Substitutions at the interface of a minibinder with a Micrococcales tyrosine-protein phosphatase

A binder at this site has to reconcile different kinds of chemistry on one surface. The target, a tyrosine-protein phosphatase from Micrococcales, presents nonpolar side chains on a strand and a helix, with charged groups and exposed backbone close by. Covering the nonpolar area is generally favorable, but polar groups buried along with it need new partners to replace water. All structures and outcomes here are computed, and none is measured in the laboratory.

Target sequence: MTMKLEWAGLANARDLGGIPLGNGGYTVAGAFARSDHPQMLTPAGWDQLASYGIRTVVSLETGGLEGEAAFRANRPVEAPEHISAELLRVPIEDGADDDFMERWARTGLWGTPLYFKDALERWPELHGTALNVLGTAERPVLVHCGRGHDRTGIMSLLLLALAGATGEGITEDYLQSARNLQAREPSAVEKGEAALQRAGTTALECIQGAMAAVTDDWLRGAGVKAEALANIRSSLLGDDTTVF

Starting sequence of the 64-residue binder: MRLKRSYDTIEEFLAAVEARMGAPPKILRSLAARFERSKRKFPGKSDSEVLQEIARDQLGVTIR

Modelled complex:
Amino acid sequence: MTMKLEWAGLANARDLGGIPLGNGGYTVAGAFARSDHPQMLTPAGWDQLASYGIRTVVSLETGGLEGEAAFRANRPVEAPEHISAELLRVPIEDGADDDFMERWARTGLWGTPLYFKDALERWPELHGTALNVLGTAERPVLVHCGRGHDRTGIMSLLLLALAGATGEGITEDYLQSARNLQAREPSAVEKGEAALQRAGTTALECIQGAMAAVTDDWLRGAGVKAEALANIRSSLLGDDTTVF
Amino acid sequence: MRLKRSYDTIEEFLAAVEARMGAPPKILRSLAARFERSKRKFPGKSDSEVLQEIARDQLGVTIR
């Protein structure tokens, strides 16, 4: 069961707490939340975000790397003056990577986990940089992209996998995005299901494949620091967590 | 430590980005390349002005 956050203007905000762990417990709320783009927040929505206690907002959108034409120019998040949260942009995709973009972006496969493993293998250092930022950012942290679905979905997978969440739990969290976005994108669930069916796979299989790619060797090659890894785990499991 | 709005030199900026974000050489080289292009395109801008724009536009650091 996901912990939806009802911040006025957003459709896809939720906390990463309450996700089942392989050892029988659940992730802890209040460390990491995910959402669609905060530019959609109303003034009341910004107040709700502040009341929730968000201290850091991390955008995963391409803002300064070459090739962002495929994603439209993305502006930094502009928060009202009374919001004291730190705002950072930490892109996890290289839009100038024509081979990857031709294979995945231009074929309309966004909104599915079909490309997750390939993205992790293609840009380990970009994902590792984001993990290092998330490992040291003041909690609670809000992580987002445009829709909060795909780039945010990959990062949520990484955070949850590192904490020991089950593939089923991560998959259910991922699939919640299309359901949340239906008001804006009425066909989102159907399109995602059709793309998976055409590929002969399932969301769970894709998610498990991506999780299996996150090995100790991958973490080292991605440049993920031991302190960031420990901090992510501590935050999602709690300092004194005795769970099954 | 949060990133600052401004830096005096590209060396200070890249060191701060590496320290705050753990940015790999690929990201640091991309930022350095952008700095050099901007200096060539706008020779009247100081290093500090160019770096402030890069921090805002590439890393989301607000001017406020």

Each round modifies the best design so far and is compared with it. Substitutions always refer to the binder and are carried forward only after a predicted gain.

Round 1 combines I27W and D57S. I27, in helix 2, lies against target L126 and T129, while the backbone of D57, in helix 3, hydrogen-bonds to target R89. The result is a predicted loss. The variant cannot be placed reliably on the target; tryptophan may be too bulky here, but the two effects cannot be separated.

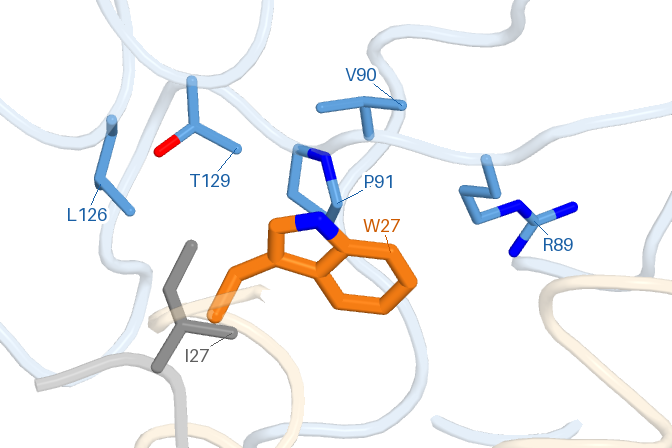
I27W near target L126 and T129, with the old side chain in gray, the new one in orange and target residues in blue. The close-ups each come from a single predicted structure, whose polar contacts are dashed; the description keeps to bonds found in a majority of the models.

Round 2 pairs R2I with D57V. The loop residue R2 hydrogen-bonds to the backbone of target S84 and rests against target E86, and D57 has its backbone bond to target R89. A predicted loss follows. No dependable binding arrangement emerges, possibly in part because an isoleucine side chain cannot donate a hydrogen bond.

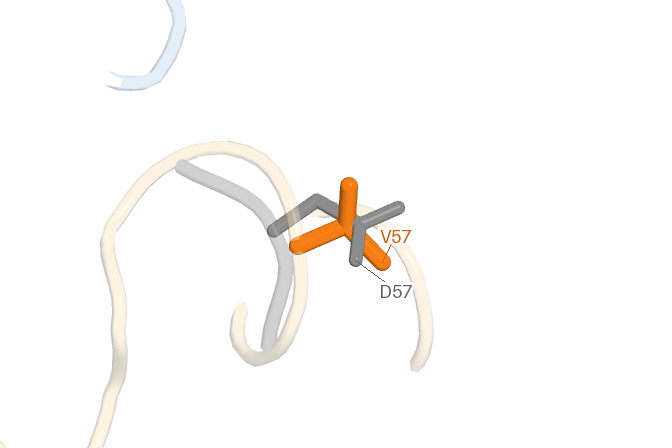
D57V, with the variant superimposed on the earlier design's pose.

Round 3 makes R20E and D57N. R20, in helix 1, forms a salt bridge with target E86 and a hydrogen bond to target T136, while D57 bonds to target R89. The pair gives a predicted loss. The binder's position is uncertain, although repulsion between the new glutamate and target E86 is a plausible contributor.

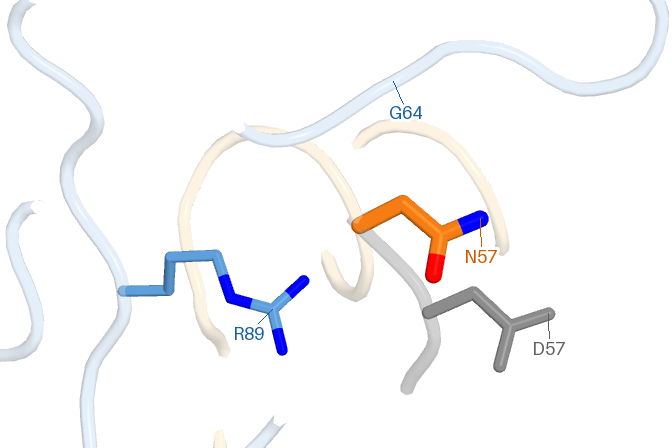
D57N beside target G64 and R89.

Round 4 introduces L59F in helix 3, where the leucine shares a backbone-to-backbone hydrogen bond with target R89. The predicted gain is large, and F59 is carried forward. The backbone bond persists while contacts change elsewhere: binder E18 forms a salt bridge with target K225, M21 reaches target T129, and I27 trades target T129 for E125. Binder R20 and R64 give up their hydrogen bonds to target T136 and A79, respectively. Since the ring adds no direct contact, it may act by adjusting how the binder sits.

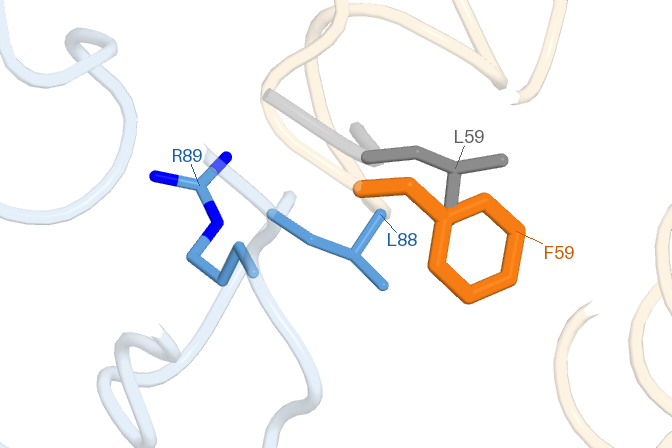
L59F beside target L88 and R89.

Round 5 tests R20L, at the salt bridge to target E86, together with A23P, at a loop residue that only grazes target T129. A large predicted loss results, with no well-defined complex. Leucine cannot replace the charge pair, and proline may distort the loop.

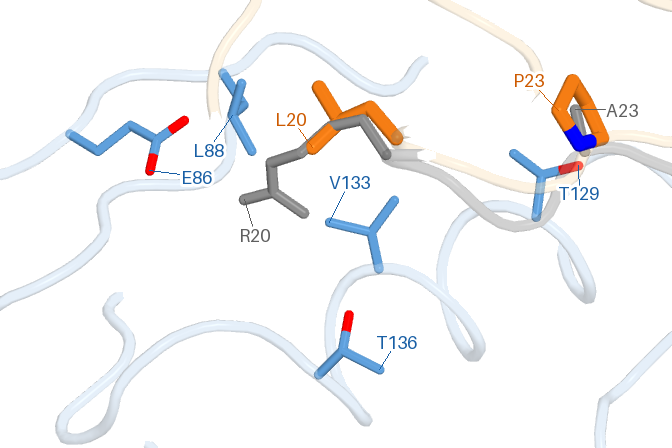
R20L and A23P with target E86, L88, T129, V133 and T136.

In round 6, F59W enlarges the residue whose backbone bonds to target R89. This produces a large predicted loss. W59 keeps the bond and also leans against target R89, but binder E18 loses its salt bridge to target K225. The bigger ring may disturb the seating that phenylalanine allows, despite its added contact.

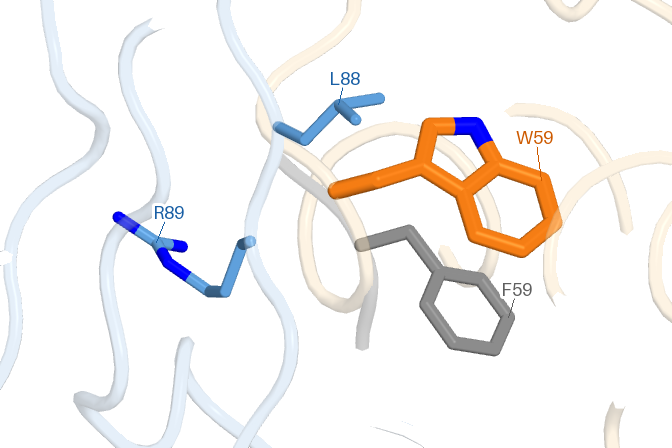
F59W beside target L88 and R89.

Round 7 joins L3V, at a loop residue in marginal contact with target L88, to F59L, at the backbone bond to target R89. The predicted loss is large, and the binding geometry is unresolved. Undoing the round 4 substitution probably contributes, though the effect of V3 is unknown.

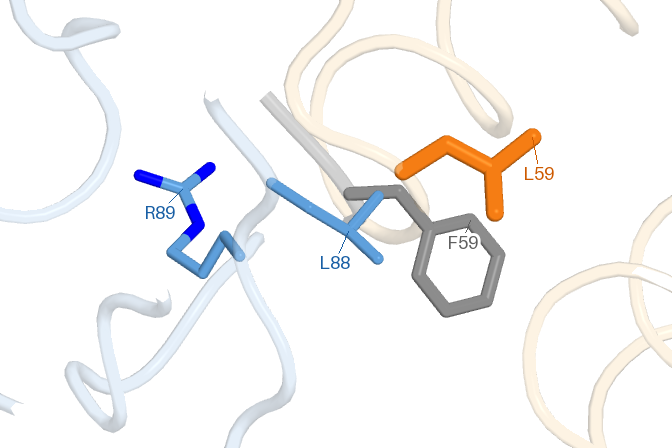
F59L superimposed on the earlier design's pose, with target L88 and R89.

Round 8 brings in A19E and Q58F. A19, in helix 1, has no consistent target contact, and Q58, in helix 3, only brushes target G63, P91 and R89. Together they register a predicted loss. E19 still has no steady partner, whereas F58 settles against target L65 and P91. The binder shifts, breaking the bond from F59 to target R89 and the salt bridge from E18 to target K225, so the new packing may cost more than it returns.

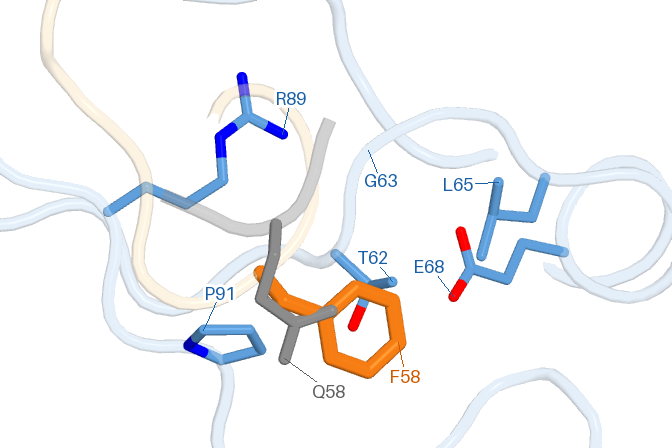
Q58F among target G63, L65, R89 and P91.

Round 9 applies R2M and F59N. R2 engages target S84 and E86, and F59 pairs with the backbone of target R89. The outcome is a large predicted loss, without a trustworthy placement. Methionine lacks arginine's hydrogen-bond donors, and a small polar asparagine is a poor mimic of phenylalanine, so either could be responsible.

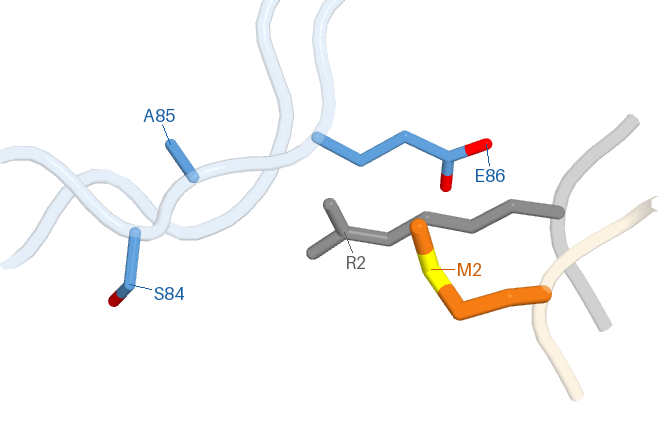
R2M superimposed on the earlier design's pose, with target S84, A85 and E86.

Round 10 alters both residues whose backbones bond to target R89, through D57S and F59W. This yields a predicted loss. Both bonds disappear: S57 only skims target N74 and R89, and W59 meets target T129, which binder M21 no longer covers. The loss is smaller than for F59W alone, suggesting that position 57 influences how the large ring is accommodated.

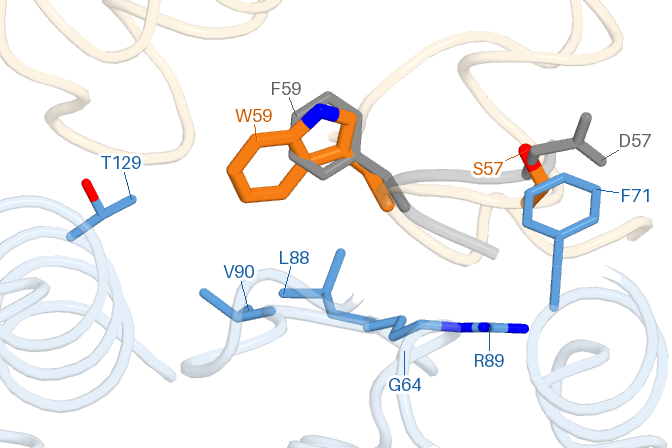
F59W and D57S with target G64, L88, R89, V90 and T129.

Round 11 makes P24T in the loop between helices 1 and 2, where proline rests against target E125. It incurs a large predicted loss. T24 keeps that contact, while the salt bridge from binder E18 to target K225 opens. The contacts explain little of so large an effect, and proline's rigidity may be what matters.

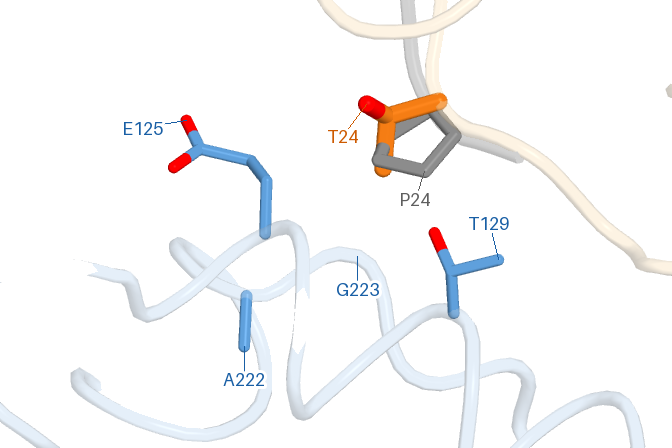
P24T with target E125, T129, A222 and G223.

In round 12, R20A and R34A replace the partner of target E86 and a helix 2 arginine that lightly touches target G64. There is a large predicted loss, and no convincing complex forms. Every replacement of R20 has now accompanied a loss, which points to its salt bridge, although none was made alone.

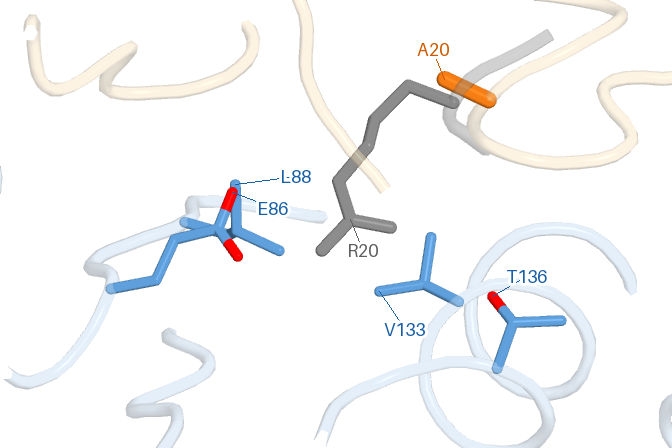
R20A with target E86, L88, V133 and T136.

Round 13 combines K26E and G60V. K26, in helix 2, lies along target E125 and forms a salt bridge with it, while the loop residue G60 just reaches target P76 and R89. The variant shows a large predicted loss. Its placement is unreliable; charge reversal beside target E125 and a branched side chain in place of flexible glycine are both possible causes.

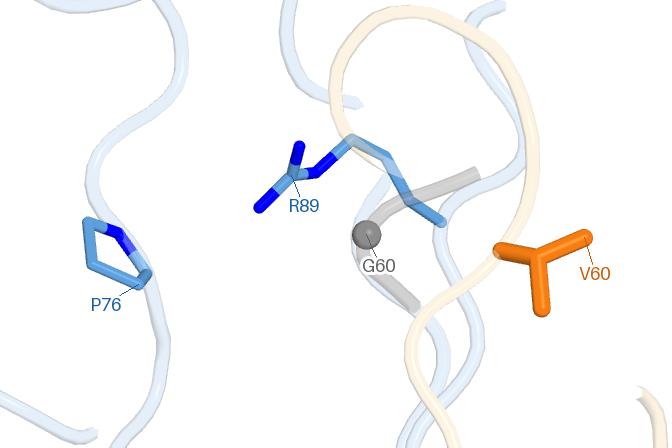
G60V near target P76 and R89.

Round 14 tests the helix 3 neighbors R56Y and D57V. R56 makes only glancing contact with target R89, to which the D57 backbone bonds. The pair gives a predicted gain, and both are retained. Y56 lies against target P76, and V57 covers target G63 and G64 while keeping the backbone bond. Aromatic rings pair well with proline, and glycines allow close approach, so either contact could help. Binder E18 loses its salt bridge to target K225, which therefore appears dispensable.

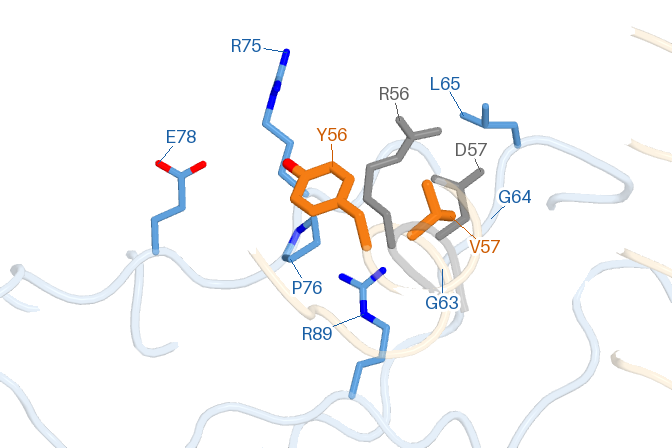
D57V and R56Y with target G63, G64, P76 and R89.

Round 15 changes two loop residues, with G22A and R64L. The G22 backbone hydrogen-bonds to target N132, and the terminal R64 faintly contacts target A79, P80 and E81. The prediction is essentially unchanged, so neither is kept. A22 preserves the bond and adds packing against target N132 and K225, while L64 has no lasting contact. Both may matter little, or their effects may cancel.

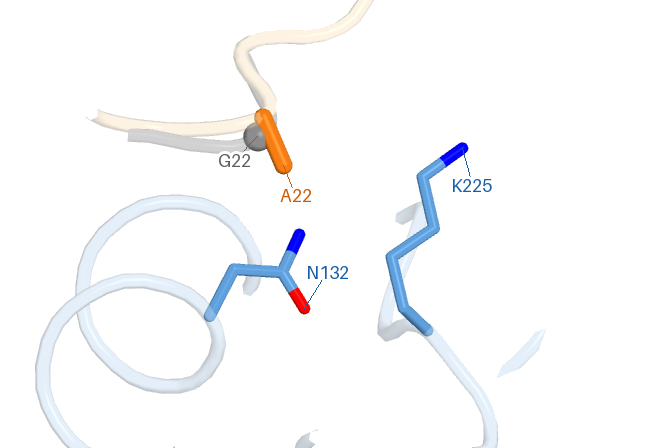
G22A beside target N132 and K225.

Round 16 introduces Y56F, at the contact with target P76, and F59M, at the backbone bond to target R89. A large predicted loss ensues. Both interactions survive, and binder R2 now sits near the like-charged target R55. These contacts do not readily explain the result, which could reflect the missing ring at 59 or the missing hydroxyl at 56.

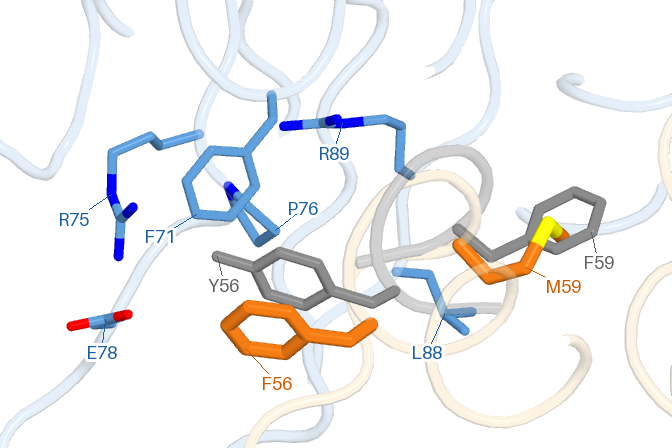
Y56F and F59M with target R75, P76, L88 and R89.

Round 17 pairs V57N with R64M. V57 covers target G63 and G64 and bonds to target R89, whereas R64 only grazes target A79 to E81. The outcome is a predicted gain, and both are kept. N57 holds on to target G64 and R89 and adds a hydrogen bond to target E66, while M64 finds no steady partner. Binder R34 now forms a salt bridge with target E66, binder I54 packs against that same glutamate, and binder F42 meets target G67. Fuller engagement of this target loop is the likely reason, though neither substitution is isolated. N57 accompanied a loss in round 3, so its companions seem to matter.

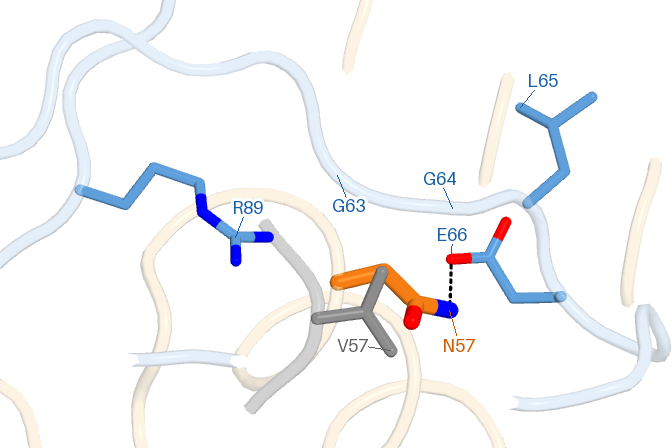
V57N with target G63, G64, L65, E66 and R89.

The best design overall is that of round 17, which carries R56Y, D57N, L59F and R64M. It represents a large predicted gain over the start, and its interface is modelled with confidence.

Final sequence: MRLKRSYDTIEEFLAAVEARMGAPPKILRSLAARFERSKRKFPGKSDSEVLQEIAYNQFGVTIM

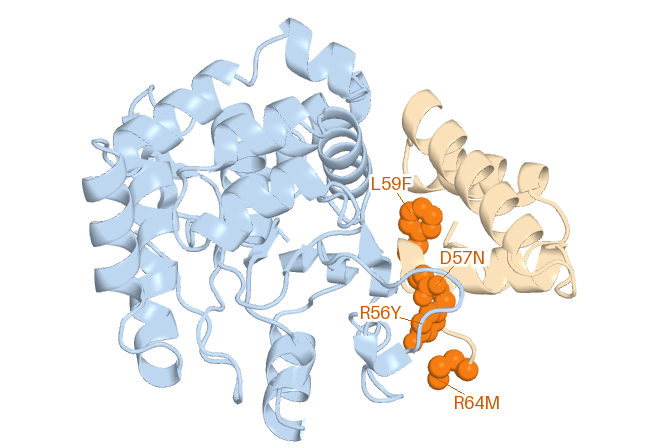
The whole final complex, with the target in pale blue, the binder in pale orange and the side chains that differ from the start as orange spheres.

The predictions favor a binder that holds target R89 through the backbone at positions 57 and 59. Phenylalanine at 59 is the best-supported choice, outperforming both leucine and tryptophan in single substitutions. Nearby, paired substitutions favor tyrosine at 56 against target P76 and asparagine at 57, which joins binder R34 in engaging target E66. Nonpolar binder M21 covers target V90, T129 and V133, and I27 covers target L126. Around them, the predictions favor keeping proline at 24 and, less certainly, the positive charges of R20 and K26 opposite target E86 and E125, along with R2 near target S84. Position 64 appears tolerant. The predictions disfavor removing or reversing those charges, and adding bulk at 27, 58 or 59 that may unseat the binder.